# Fitting a helical minibinder to a DUF2442 protein

How do you grip a surface that is greasy in one place and charged right beside it? This site on a DUF2442 domain-containing protein from Cytophagales combines nonpolar loop residues, tyrosine rings, aspartates and a lysine. A binder has to cover the nonpolar parts while leaving each charge with either a partner or access to water.

Our candidate is a 93-residue minibinder. Every structure and binding effect described here is predicted by computer, not measured.

Target sequence: MAEIENFEVLENYYIRFRFTDGLEKLIDFKPYIKDNPITKPLADFDYFKQVHLYERGSGIYWPNGYDFDPTYLRDYVEGEILAKA

Starting binder sequence: MEEKKFDEKEFEKALKKLKKVLKSEKPEEVLKELIKIIREFRKFKGKHRKYGSKLIKLLRDIRDALAEGDEESFKKAQKKLKEFLKKFPEEEE

Predicted structure:
Amino acid sequence: MAEIENFEVLENYYIRFRFTDGLEKLIDFKPYIKDNPITKPLADFDYFKQVHLYERGSGIYWPNGYDFDPTYLRDYVEGEILAKA
Amino acid sequence: MEEKKFDEKEFEKALKKLKKVLKSEKPEEVLKELIKIIREFRKFKGKHRKYGSKLIKLLRDIRDALAEGDEESFKKAQKKLKEFLKKFPEEEE
Repeated sequence: MAEIENFEVLENYYIRFRFTDGLEKLIDFKPYIKDNPITKPLADFDYFKQVHLYERGSGIYWPNGYDFDPTYLRDYVEGEILAKA
Repeated sequence: MEEKKFDEKEFEKALKKLKKVLKSEKPEEVLKELIKIIREFRKFKGKHRKYGSKLIKLLRDIRDALAEGDEESFKKAQKKLKEFLKKFPEEEE
């Protein structure tokens, strides 16, 4: 069961995650920013930086409620997020 | 709010809202409302460990399909959600 200990928003829409088991992941969020009312606001970096952690590290979310499951983030493999849909 | 027992009434209200949202023909409207509904259902996750997590995953699959404009994935995810919901009694509130 994946749980996020902390995360850090970096330049160019990257976020570094540290999981409670010590694993770290660096994820490029640009592929998720698309022309729809939920993900388009992420293109504004000031808004992107407003990401929050759910209780017990059970995911991240932005103010409009767009969120990511921690297992999804932990299973992320750099270079494999092609058109995740 | 955590519940000592699964609150069927609150769950059914959330289900009705979800069903109404999914009937909309406007993907952008559905997407906005679905985000809010996912947040509501997260409150059941800790209390209904197995079903809460699976329901949230199914809702996120629908969300992502709509964000991509992938109608086939949307229909597939919607069907899985319908099958999942059969595991919950639909009794009156």

In the starting model, the binder's helix 2 lays E28, L31, K32 and I35 along the target's N36–I38 loop, and its R42 reaches target Y54 and S58. On helix 3, R60 and R63 meet the target's aspartates, while A67 and E68 meet target N36 and K34. Each design is made from the best one so far, called the reference, and compared with it. All mutations are in the binder.

## Helix 2 and its surroundings

Does L31V make the binder less effective?

Result: Yes, it is predicted to be less effective. Binder L31 rests against target N36 and I38, and with valine there the complex cannot be modelled reliably. Valine is a carbon shorter and branches next to the backbone, so it may fall short of the loop.

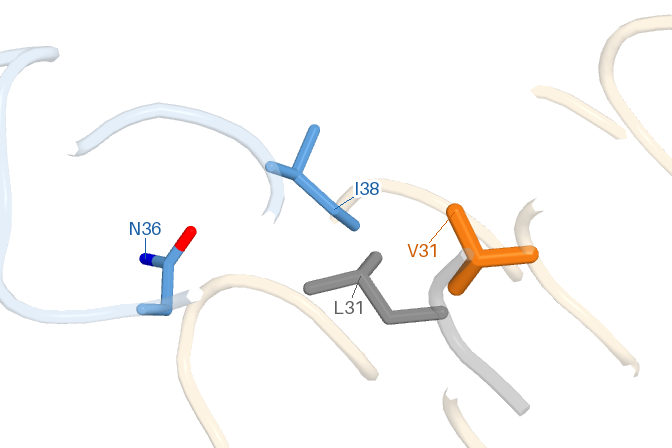
L31V beside target N36 and I38, with the old side chain in gray, the new one in orange and target residues in blue. The close-ups each come from a single predicted structure, whose polar contacts are dashed; only those that persist from model to model count as bonds in the text.

Does L31I + R39W help or harm binding?

Result: It harms predicted binding, and the binder's placement becomes uncertain. Isoleucine shares valine's early branch, which may fit poorly against target N36 and I38. But tryptophan also adds bulk where binder R39 only grazes target Y61, W62, P63 and G65, so either mutation could be responsible.

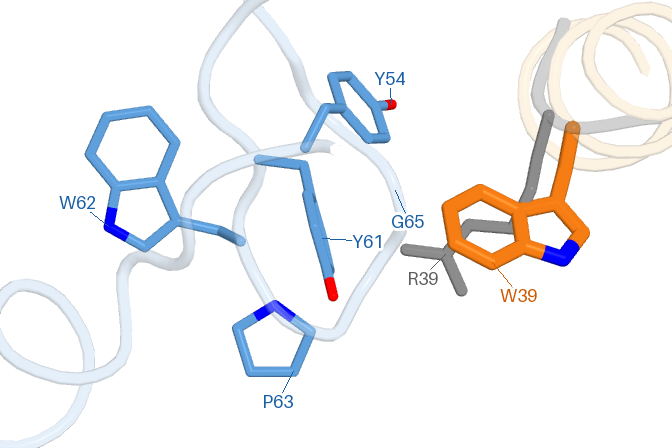
R39W with target Y54, Y61, W62, P63 and G65.

How does E28K + R60Q rank against the reference?

Result: Far below it in the prediction, with no dependable binding geometry. Binder E28 lies against target P37, and R60 forms salt bridges with target D67 and D69. Neutral glutamine cannot replace that charge pairing, though the charge reversal at position 28 may also contribute.

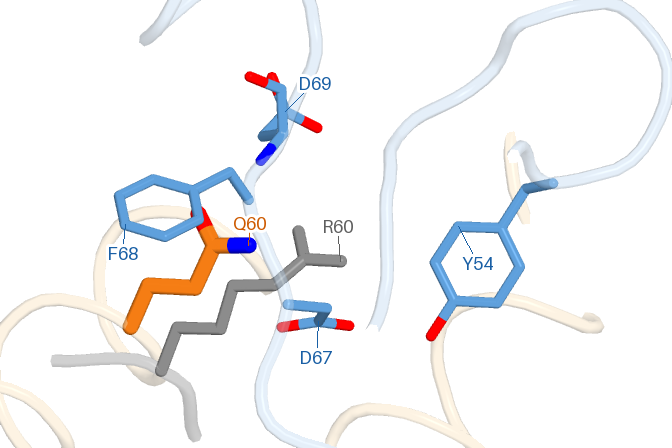
R60Q with target Y54, D67, F68 and D69.

Does I35M + R39H weaken binding?

Result: Yes, the computed binding is weaker. Binder I35 nestles among target I38, G65 and Y66, while R39 is peripheral. Flexible methionine may fill that space less neatly, but the new complex is too uncertain to inspect, and histidine's effect cannot be separated out.

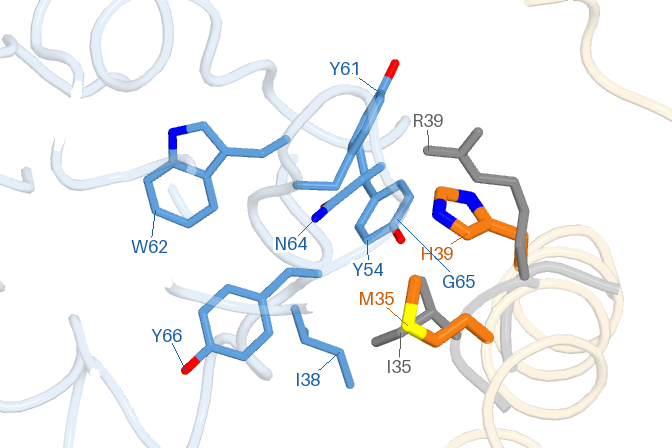
I35M and R39H near target I38, Y61, W62, G65 and Y66.

Is K32T a help or a hindrance?

Result: A help, according to the prediction. Binder K32 touches target P37 and I38, and threonine keeps only the I38 contact. The contacts alone do not explain the gain, though a compact, uncharged side chain may suit this nonpolar patch better. K32T is carried forward into the reference.

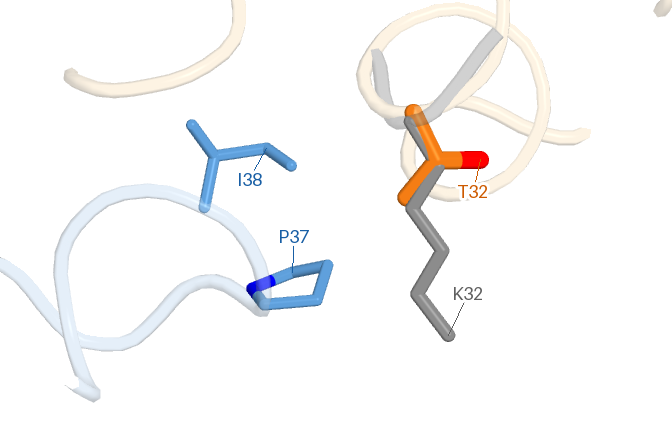
K32T beside target P37 and I38.

## Helix 3, the target's aspartates and the rim

Where does E28I + R60A + A67H stand relative to the reference?

Result: Far below it in predicted binding, and no convincing complex emerges. Alanine removes the charge that pairs with target D67 and D69, and isoleucine alters the side chain facing target P37. Histidine may crowd the spot where the backbone of binder A67 hydrogen-bonds to target N36. Any of these could contribute.

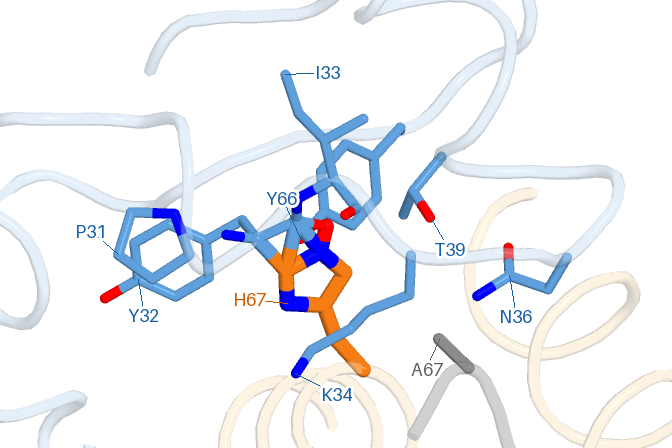
A67H among target P31, Y32, I33, K34, N36, T39 and Y66.

Does R39Y + E68D leave the binder less effective?

Result: Yes, as modelled. Binder R39 skims target W62, P63 and G65, and tyrosine finds no lasting contact there. Binder E68 only brushes target K34 in the current reference, whereas D68 makes a salt bridge with it. Gaining a salt bridge evidently does not guarantee a better design, and the contacts leave this loss unexplained.

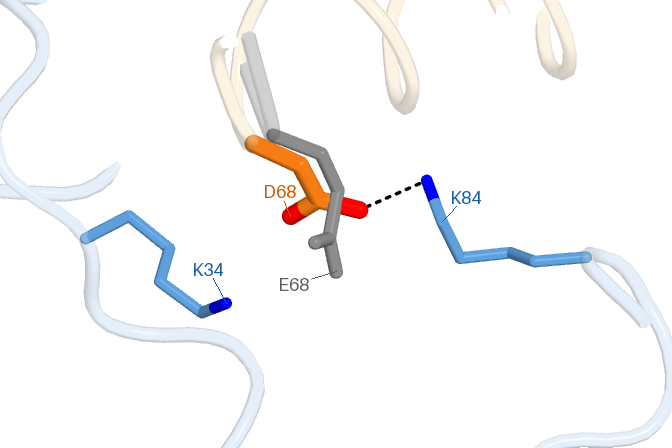
E68D with target K34 and K84.

Does R60K help binding or harm it?

Result: It harms predicted binding severely. Lysine keeps the positive charge, yet the binder no longer has a well-defined position. Arginine's longer reach and flat guanidinium group probably let it engage target D67 and D69 together in a way that lysine's amine cannot. That would also fit the large losses in the designs containing R60Q and R60A.

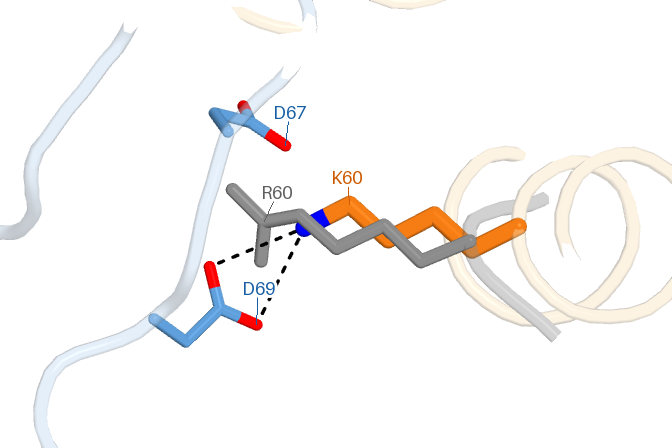
R60K facing target D67 and D69.

How should E2K + E68F be ranked against the reference?

Result: Above it, by prediction. Where binder E68 hardly reaches target K34, phenylalanine settles against target Y32, K34 and I81. A ring can cover nonpolar surface, including a lysine's carbon chain, which plausibly helps. Position 2, on helix 1, has no lasting target contact before or after, but its charge reversal is not tested separately. Both mutations join the reference.

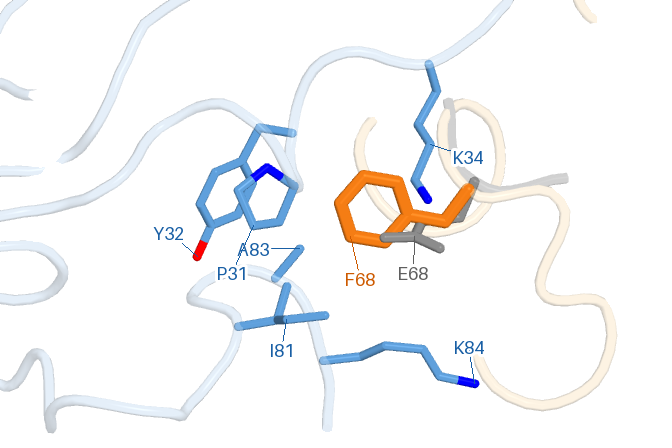
E68F among target P31, Y32, K34, I81, A83 and K84.

Does L31F + R63Y + F68Q reduce the binder's effectiveness?

Result: Yes, the predicted loss is large, and the binder sits differently. Binder R63 lies against target I38 and Y66, and holds target D67 by a salt bridge and a hydrogen bond to its backbone. Y63 instead lies along target N36, P37 and I38. Binder F31 trades target N36 and I38 for P37, and Q68 loses the rim contacts. With so much rearranged, no single mutation can take the blame.

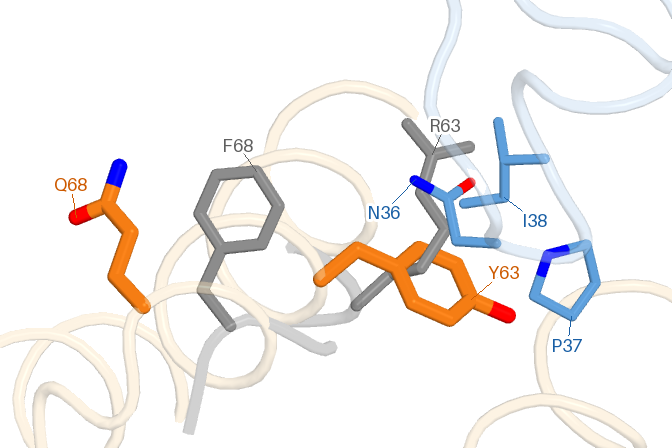
R63Y and F68Q with target N36, P37 and I38, the old binder superimposed on the new pose.

## The arginines and the target's strands

Does R39K work for or against binding?

Result: Neither, really, as the prediction is about the same. Binder R39 makes only glancing contact with target P63, and lysine makes none that persists. This edge position seems not to need arginine specifically. The reference stays as it is.

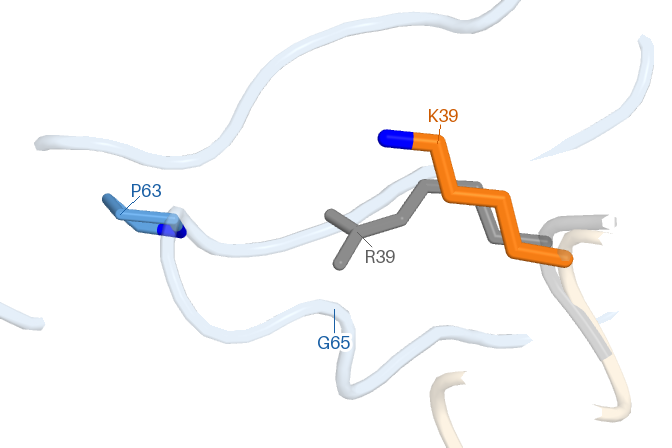
R39K near target P63 and G65.

Where does R39K + R42K rank?

Result: Below the reference in computed binding. Binder K39 again stays clear of the target, and since that mutation alone changes little, R42K is the likely cause. Lysine still leans on target Y54 but loses arginine's hydrogen bond to target S58, suggesting that charge and packing are only part of the job.

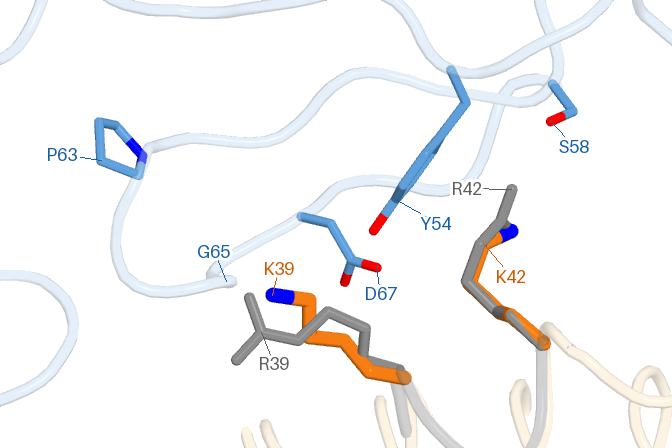
R42K and R39K with target Y54, S58, P63, G65 and D67.

Is the binder less effective with R63N + D70L?

Result: Yes, it is predicted to be far less effective, with no trustworthy placement. Asparagine is neutral and probably too short to span target I38, Y66 and D67 as R63 does. Binder D70 sits in a loop without persistent target contact, though leucine there could affect the binder's own structure.

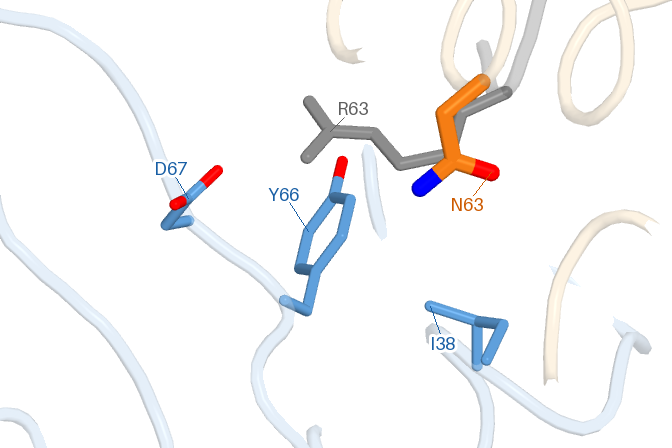
R63N with target I38, Y66 and D67.

Does I35M + R42I + D64H help or hurt?

Result: It hurts predicted binding badly and leaves the binding mode unresolved. Methionine changes the fit against target I38, G65 and Y66. Isoleucine cannot supply R42's hydrogen bond to target S58, and histidine adds a ring where binder D64 just grazes target Y66. Their separate costs are unknown.

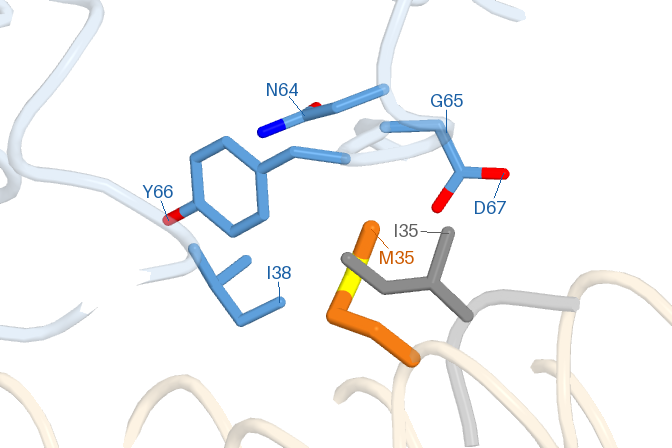
I35M among target I38, N64, G65, Y66 and D67.

## Along helix 2, between target I38 and Y54

How does M1N + L18I + L31M compare with the reference?

Result: It is predicted to rank above it. Binder M31 touches target N36 and I38, just as leucine does, so the contacts do not explain the gain. Methionine's unbranched chain may mould to the loop better. Binder positions 1 and 18 make no sustained target contact in either design, but could act through the fold. All three mutations are carried forward.

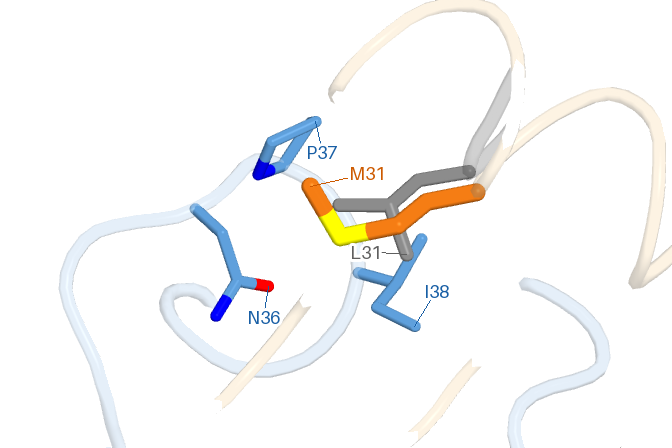
L31M beside target N36, P37 and I38.

Does R42E make binding weaker?

Result: Yes, far weaker in the model. Glutamate still touches target Y54, but it loses the hydrogen bond to target S58 and puts a negative charge near target D67, where repulsion is likely. Elsewhere, binder R60 loses its salt bridge with target D69. A new contact between binder A67 and target I38 does not make up the difference.

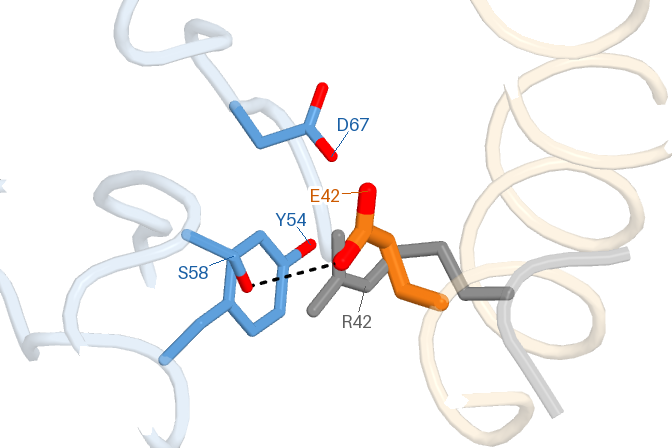
R42E with target Y54, S58 and D67.

Does I35A benefit binding or harm it?

Result: It harms predicted binding greatly. Alanine keeps contact with target G65 but no longer reaches target I38 or Y66, and binder R63 also comes away from target I38. Trimming this side chain probably leaves a gap that loosens the packing around it.

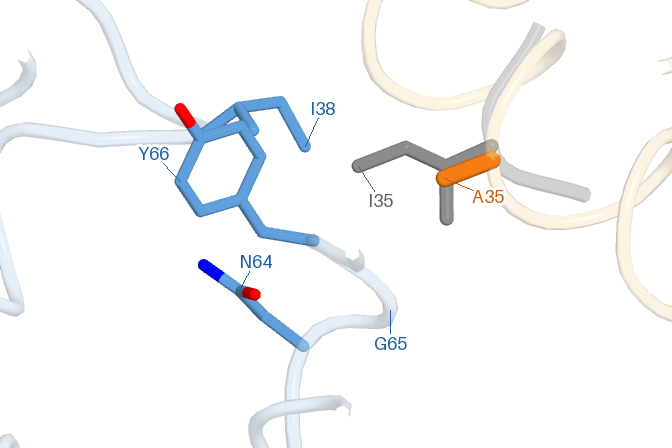
I35A with target I38, N64, G65 and Y66.

## The whole interface

The best design is M1N + E2K + L18I + L31M + K32T + E68F. It is predicted to bind far better than the starting binder, and its interface is modelled with confidence.

Final binder sequence: NKEKKFDEKEFEKALKKIKKVLKSEKPEEVMTELIKIIREFRKFKGKHRKYGSKLIKLLRDIRDALAFGDEESFKKAQKKLKEFLKKFPEEEE

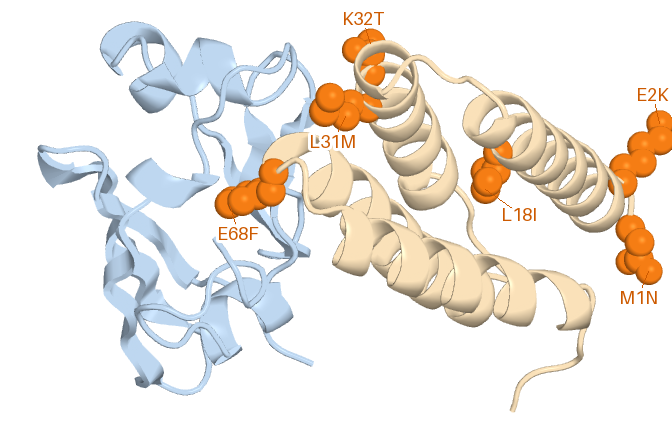
The final complex, with the target in pale blue, the binder in pale orange and side chains that differ from the start as orange spheres.

The predictions favor a nonpolar centre with arginines alongside. At binder position 35, that means isoleucine against target I38, G65 and Y66. Position 31 suits methionine or leucine against target N36 and I38, and threonine is preferred to lysine at 32. Binder R60 pairs with target D67 and D69, R63 links target D67 to the nonpolar centre, and R42 serves target Y54 and S58.

Around the edge, the best design keeps E28 against target P37 and a small A67 whose backbone bonds to target N36. Its D64 touches target L82, and its F68 now covers target P31, Y32, K34, L82 and A85. These choices are less firmly supported, because those positions change only alongside other mutations.

The predictions argue against shrinking the nonpolar side chains at binder positions 31 and 35, placing an acid at 42, or treating lysine as a substitute for arginine at 42 or 60. They favor keeping arginine at 42, 60 and 63, with nonpolar side chains long enough to close around target I38.